# Nanobody side chains against a bacterial EVE domain

The site on this bacterial EVE domain-containing protein poses a mixed chemical problem. A helix near the C-terminus offers small side chains, aromatic rings and exposed backbone, with acidic and basic residues around it. A binder has to cover the nonpolar surface while finding partners for the polar groups.

Target sequence: MFAIKAEISDPRVNAFTFTAQKTMYGGKHIAKGDTVFVFASENEGGQGLIARGIVTSVEAIAKKHGVTRQTPRVSISVRRTALAERTLGRSDLKQFTDWNDGRPGTELNFKFYRQATNKIVGISEEAAAFLSGFF

Starting nanobody: QVQLVESGGGLVQAGGSLRLSCAASGSISGINIMGWYRQAPGKERELVAAITVKRGTPYYADSVKGRFTISRDNAKNTVYLQMNSLKPEDTAVYYCAALDIVTLDYYWGQGTQVTVSS

The predicted pose of the binder on its target:
Amino acid sequence: MFAIKAEISDPRVNAFTFTAQKTMYGGKHIAKGDTVFVFASENEGGQGLIARGIVTSVEAIAKKHGVTRQTPRVSISVRRTALAERTLGRSDLKQFTDWNDGRPGTELNFKFYRQATNKIVGISEEAAAFLSGFF
Amino acid sequence: QVQLVESGGGLVQAGGSLRLSCAASGSISGINIMGWYRQAPGKERELVAAITVKRGTPYYADSVKGRFTISRDNAKNTVYLQMNSLKPEDTAVYYCAALDIVTLDYYWGQGTQVTVSS
Repeated sequence: MFAIKAEISDPRVNAFTFTAQKTMYGGKHIAKGDTVFVFASENEGGQGLIARGIVTSVEAIAKKHGVTRQTPRVSISVRRTALAERTLGRSDLKQFTDWNDGRPGTELNFKFYRQATNKIVGISEEAAAFLSGFF
Repeated sequence: QVQLVESGGGLVQAGGSLRLSCAASGSISGINIMGWYRQAPGKERELVAAITVKRGTPYYADSVKGRFTISRDNAKNTVYLQMNSLKPEDTAVYYCAALDIVTLDYYWGQGTQVTVSS
């Protein structure tokens, strides 16, 4: 399963389009039909977890010639299947700092808020189960 | 102050079945997901199955899909794990777990031993 943190203009939409997003932590393997949890980036005015959806399209972005290091990027479309019923964001997750404790909050803090860049990430089954409790 | 009480573990031959139960009591209004983790000797604890409290949406680890079924009895605040086609590698201590999404606290049972002999 996957999660994305990105700029969200209108959190109420039933379909999202995310262009040329960085992928990290296995996020490059995102495919049509995958479940994705959507976080609205706090750096762009969001409040964290807002939605769950199904990936409806994926387009890998060609690497630029002459650039030796490039984080893989993809564009995705997401059909929303649920809205979050509880808030979960940076202020909630930053408390999970024992990086080796195996907790879902720690995984999400590490992947999304240790470096607050927008990105698509792979998440464990434990993290997906944790996030599902907010729906 | 959430208490989780597991039951139903035991010794079974490979190919057999067991049903685990976990009853939740106490201040359970914030509990929004319940599930089962297992830990074999010398291994890390791993998620086996989870179910959301309100909608009953199940989640399974790949290693148990098609063999295990999680379900919930809303009236009793009890979750069940039906374990079929058991294998020796399913041998572990099984822990009930619950997430309170208001406090972000996990609660754990004391565990019940499942042993699958070949």

All structures and binding effects described here are computed predictions, not measurements. Numbering is sequential along each chain and follows no antibody scheme. Mutations were always in the nanobody, and each variant was compared with its parent, the best design up to that point.

## CDR contacts along the C-terminal helix

The first variant combined N32->T in CDR1 with K54->F in CDR2 and was disfavored by the calculation. N32 had hydrogen-bonded to the backbone of target G133, and K54 had formed a salt bridge with target E85. The variant had no reliable pose, but phenylalanine cannot supply that charge pair.

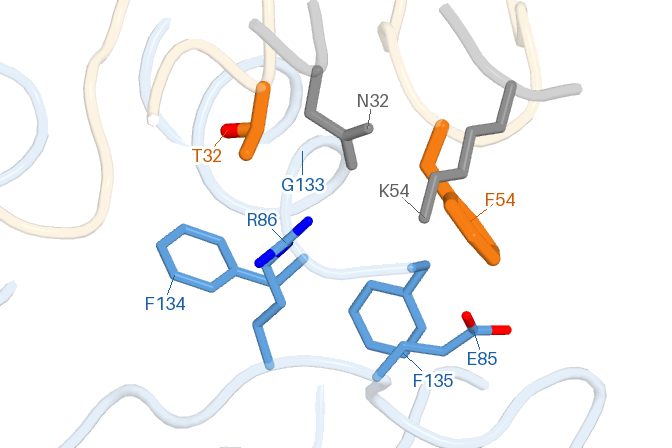
N32->T and K54->F near target G133 and E85, with old side chains gray, new ones orange and target residues blue. These views use one predicted model apiece and draw its polar contacts as dashes; the description keeps to bonds found in a majority of the models.

With A50->L in CDR2 and Y106->F in CDR3, computed binding went down. A50 had only grazed target A129, while Y106 had rested on target P104. The model could not place the variant with confidence; leucine may have crowded the helix.

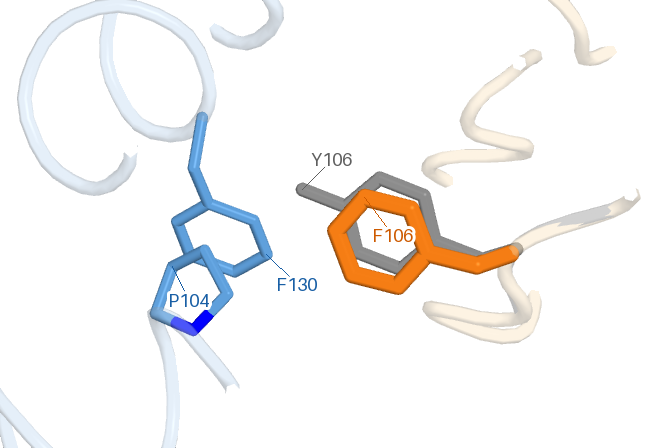
Y106->F, laid onto the parent's pose, near target P104 and F130.

T52->Q and Y59->H in CDR2, together with L99->V in CDR3, underperformed in silico. T52 had touched target S132, Y59 had covered target M1 and hydrogen-bonded to S132, and L99 had lain against target F130. No dependable pose emerged, though the smaller residues at 59 and 99 could have covered less surface.

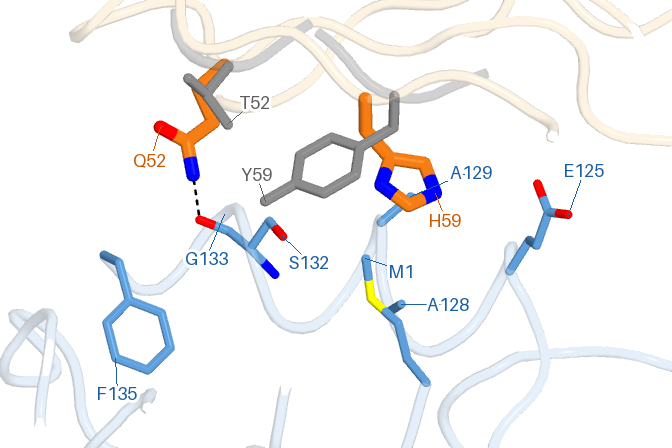
Y59->H and T52->Q near target M1 and S132.

N32->L, L99->P and Y106->R were together predicted to be harmful. Leucine lacks the amide that bound the backbone of target G133, proline constrains the loop beside target F130, and arginine brings charge toward target P104. With the pose uncertain, any of these could have mattered.

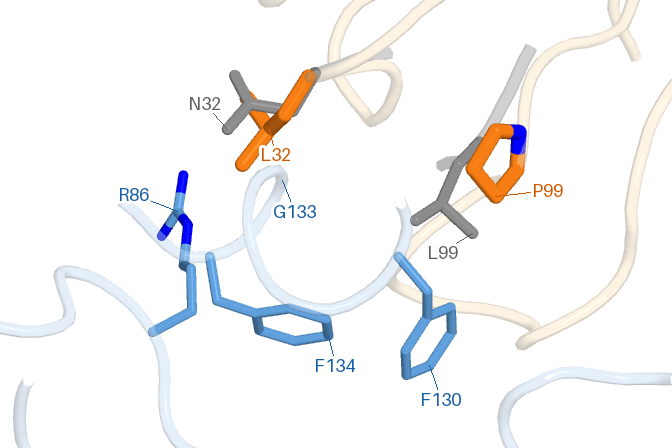
N32->L and L99->P, laid onto the parent's pose, near target G133 and F130.

The variant carrying I101->Y and Y106->F, both in CDR3, was less likely to bind, by the model. I101 had packed against target R86 and F134, where a tyrosine ring may not fit. No trustworthy pose was available to check this.

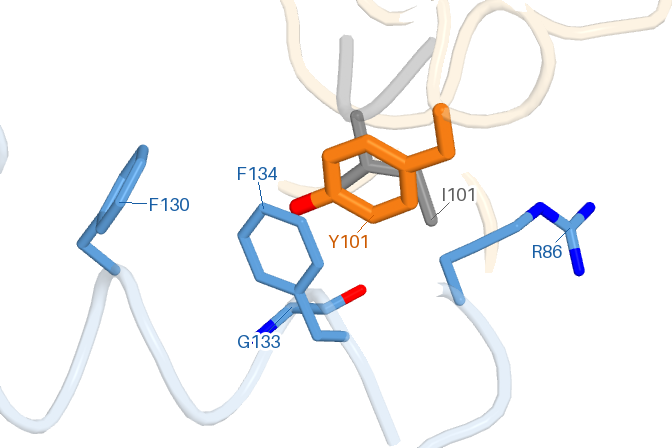
I101->Y near target R86 and F134.

Computed binding fell with I33->Y in CDR1 and Y59->A. The pair added bulk where I33 had met target A129 and removed the ring that had covered target M1 and S132. The variant's placement remained unresolved.

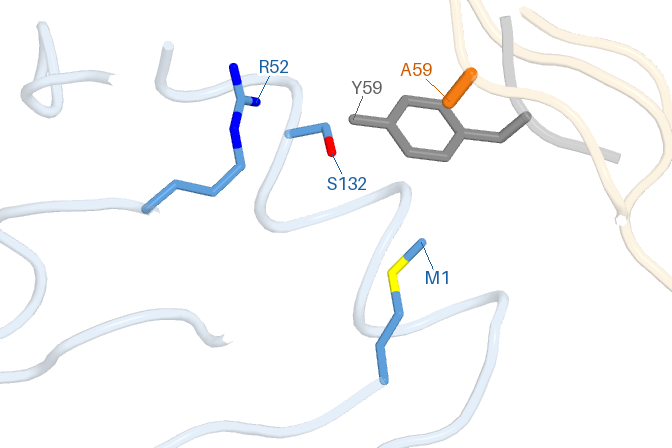
Y59->A near target M1 and S132.

The calculation disfavored I101->L with L104->F. These CDR3 positions had shared target F134, with L104 also reaching target L88 and D92. No convincing pose was found, but both mutations were nonpolar, which suggests that shape mattered here.

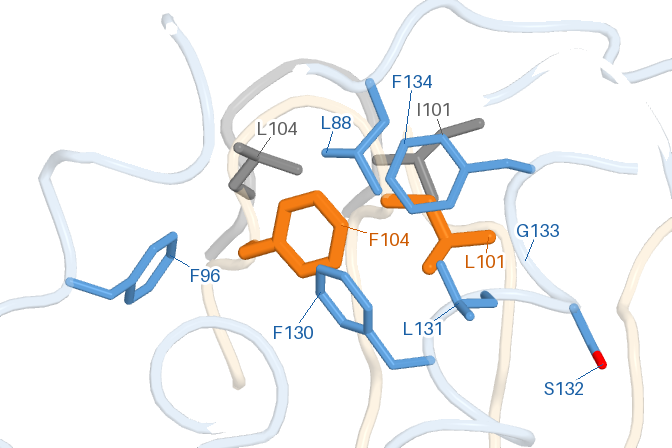
L104->F and I101->L, laid onto the parent's pose, near target L88, F96 and F134.

## CDR1, CDR2 and the charged rim

G30->N with I33->L, both in CDR1, outperformed the starting design in silico by a wide margin and became the parent. Position 30 had no stable target contact before or after. L33 lay against target G133 where isoleucine had met target A129, and framework L47 picked up A129. Leucine may have let the helix seat better, although these small shifts do not explain so large a gain.

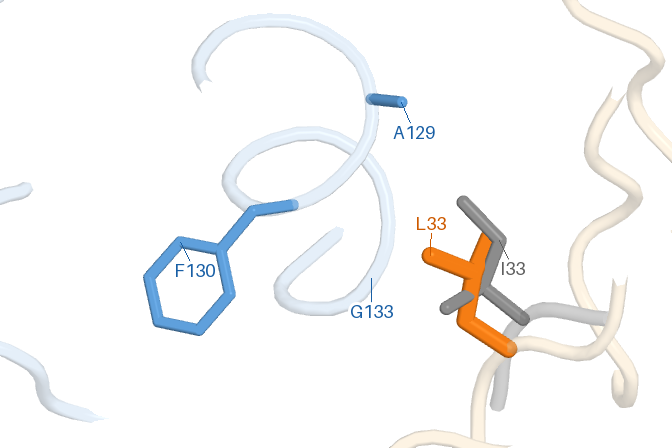
I33->L near target A129, F130 and G133.

L33->F plus K54->R was predicted to be very harmful. In the parent, L33 had touched target G133 and K54 had only brushed target E85. The variant lacked a reliable pose. Since arginine kept the positive charge, a ring crowding the helix is one plausible cause.

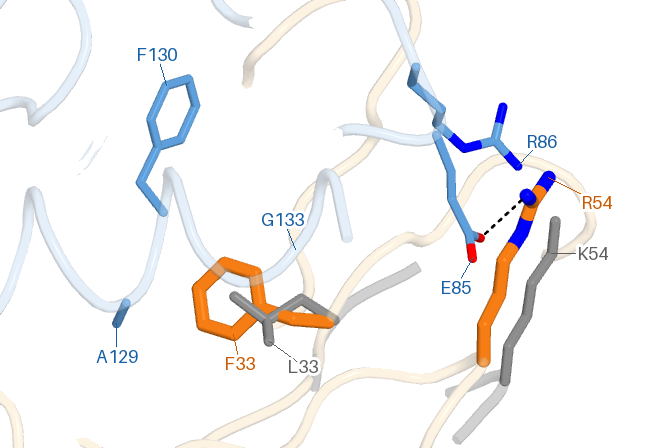
L33->F and K54->R near target G133 and E85.

Computed binding went up with R55->E in CDR2 and I101->V, and both were carried forward. R55 had paired with target E85, whereas E55 formed a salt bridge with target R52 and touched target F135. The rim thus offered a partner for either charge. The smaller V101 kept target R86 and F134 and added G133, perhaps by sitting closer.

Nearby, N32 gained a hydrogen bond to the backbone of target F135, and L33 met target A129. The gain came despite the loss of L47's backbone hydrogen bond to target E126 and a salt bridge between binder D105 and target R103.

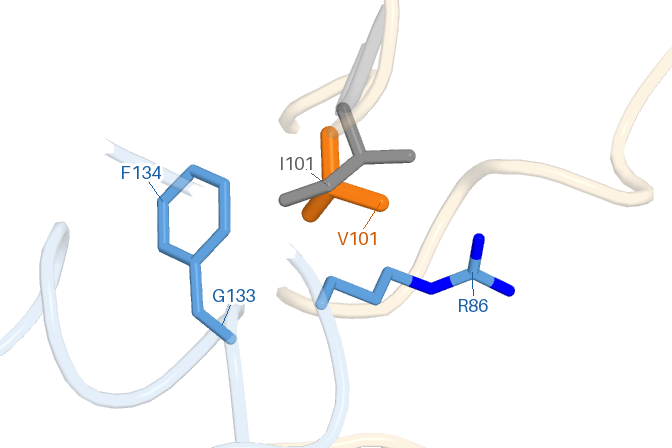
I101->V near target R86, G133 and F134.

N32->Q with L33->Y was strongly disfavored by the calculation. Q32 touched target R86 and G133 but lost asparagine's hydrogen bonds to the backbone of target G133 and F135. Y33 met only target A129, as leucine had. Glutamine's extra methylene may have carried the amide out of position.

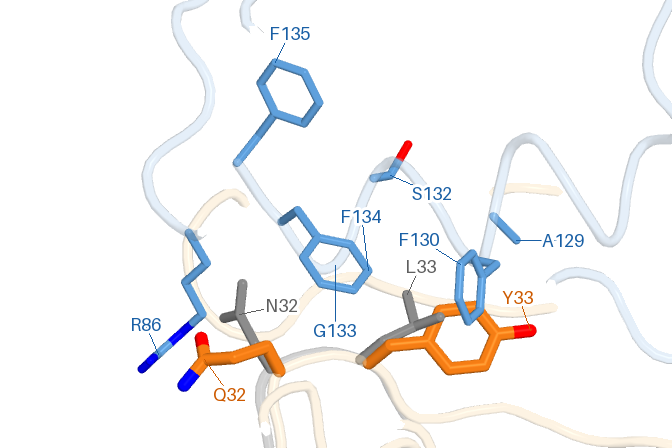
N32->Q and L33->Y near target A129, G133 and F135.

## The helix face under CDR2 and neighboring loops

Y59->G and L99->R made the nanobody far less likely to bind, by the model. Y59 had by then spanned target M1, A128, A129 and S132, and L99 had covered target F130. The pose was indeterminate, but removing a ring and putting charge on a nonpolar patch could both have been costly.

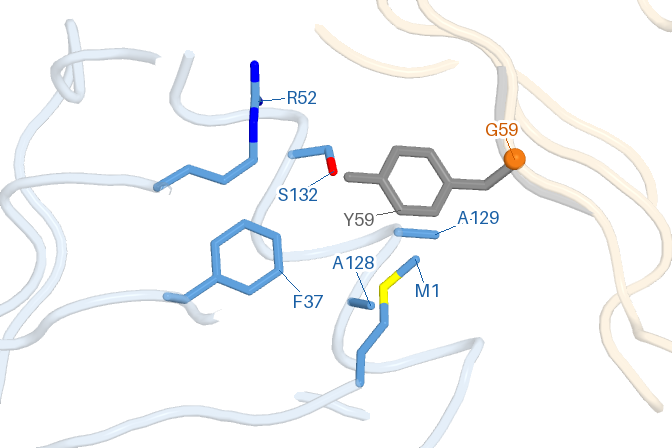
Y59->G, laid onto the parent's pose, near target M1, A128, A129 and S132.

Three CDR2 mutations, T57->I, P58->T and Y59->F, were together predicted to be helpful and gave the next parent. Neither T57 nor P58 had held a contact; I57 grazed target R52, and T58 still had none. F59 gave up the hydrogen bond to target S132 but kept the ring's packing and added target E125, suggesting that the hydroxyl was dispensable. Framework D62 lost both a backbone hydrogen bond to E125 and its closeness to that like charge, which may have eased repulsion.

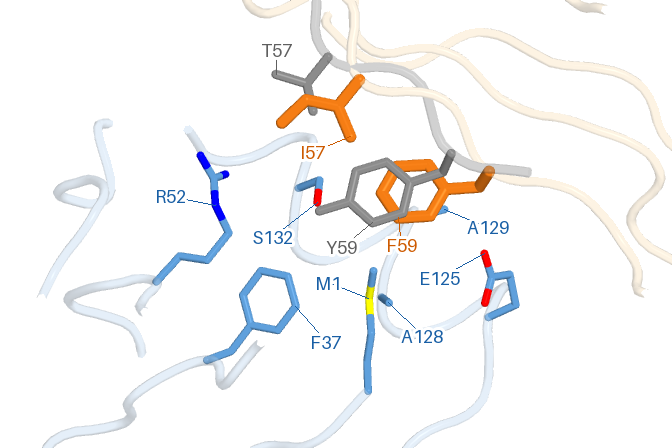
Y59->F and T57->I near target M1, R52, E125 and S132.

Computed binding dropped sharply with L33->Y and L99->Y. Y33 touched target F130 as well as A129, and Y99 stayed on F130. However, N32 lost its hydrogen bond to target F135, and F59 lost target E125. The larger rings may have displaced their neighbors.

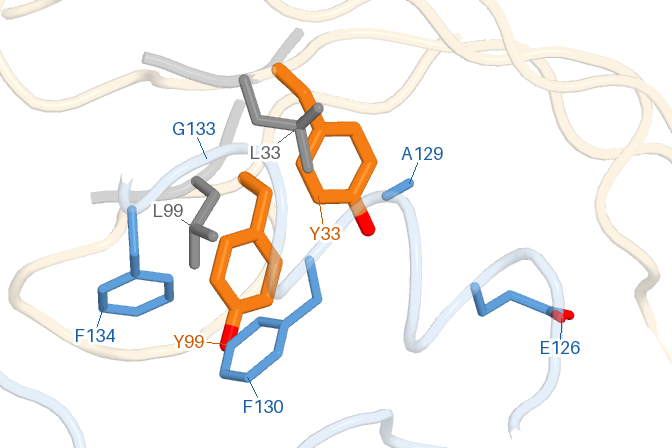
L33->Y and L99->Y near target A129 and F130.

N32->L with F59->K underperformed badly in silico. It removed both the amide that bound the target backbone and the ring spread over target M1 and the helix. No credible pose remained to separate the two effects.

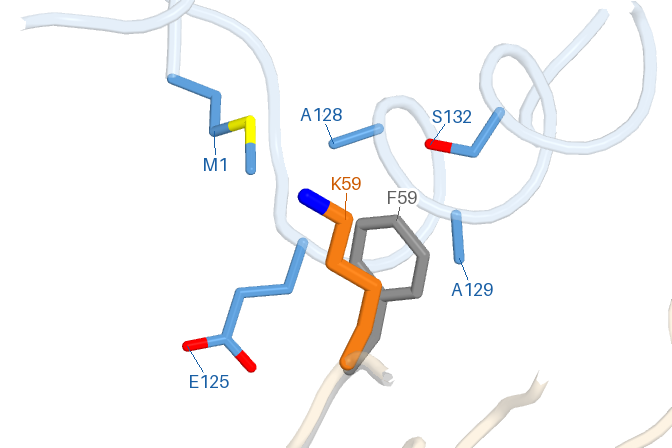
F59->K near target M1, A128, A129 and S132.

The calculation heavily disfavored the combination of N32->I, L33->D and D105->G. I32 packed against target R86, G133 and F134 but could not make the amide's hydrogen bonds. D33 made only glancing contact with target A129, F130 and G133, probably a poor setting for a carboxylate. Position 105, in CDR3, had no stable contact either way, and framework Y37 lost its hydrogen bond to target E126.

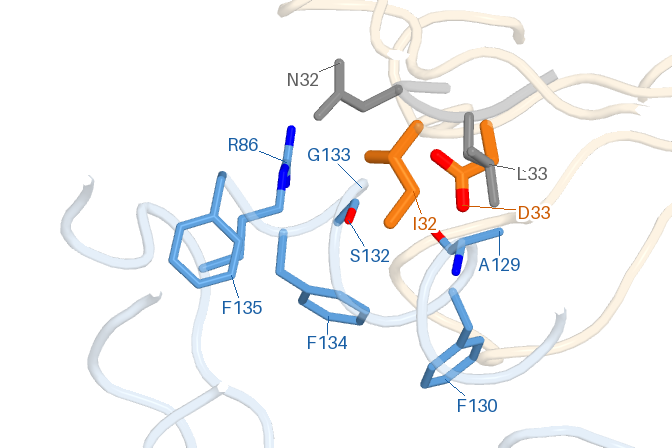
N32->I and L33->D near target A129, G133 and F135.

## What the target wants from a binder

The best design carried G30->N, I33->L, R55->E, T57->I, P58->T, Y59->F and I101->V. It had a confidently modelled interface and was predicted to bind far better than the start.

Final nanobody: QVQLVESGGGLVQAGGSLRLSCAASGSISNINLMGWYRQAPGKERELVAAITVKEGITFYADSVKGRFTISRDNAKNTVYLQMNSLKPEDTAVYYCAALDVVTLDYYWGQGTQVTVSS

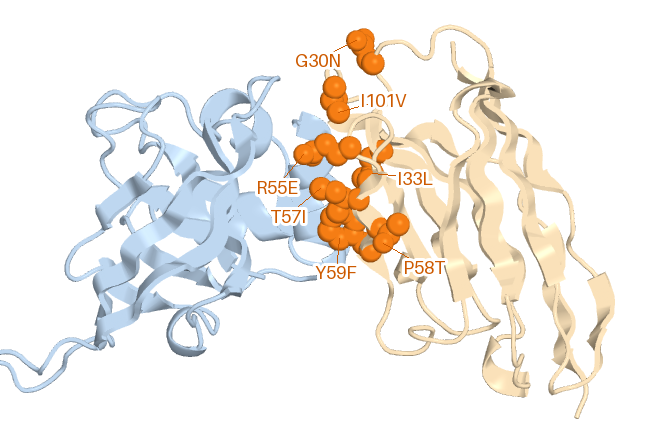
The final complex, with the target pale blue, the binder pale orange and mutated side chains as orange spheres.

No mutation was tested alone, so individual roles remain inferences. The predictions favor asparagine at binder position 32, bonded to the backbone of target G133 and F135. Around it they favor moderately sized aliphatic side chains: L33 on target A129, L99 on F130, V101 on G133 and F134, and L104 on L88, F96 and F134. Position 59 suits a broad ring, with phenylalanine covering target M1 and the helix face.

At the rim, the favored design paired K54 with target E85 and E55 with target R52, while N30 and Y37 hydrogen-bonded to target R86 and E126, respectively. The predictions argue against replacing N32, putting aromatic rings at 33, 99, 101 or 104, introducing charge at 33, 59 or 99, or shrinking the side chain at 59 to alanine or glycine.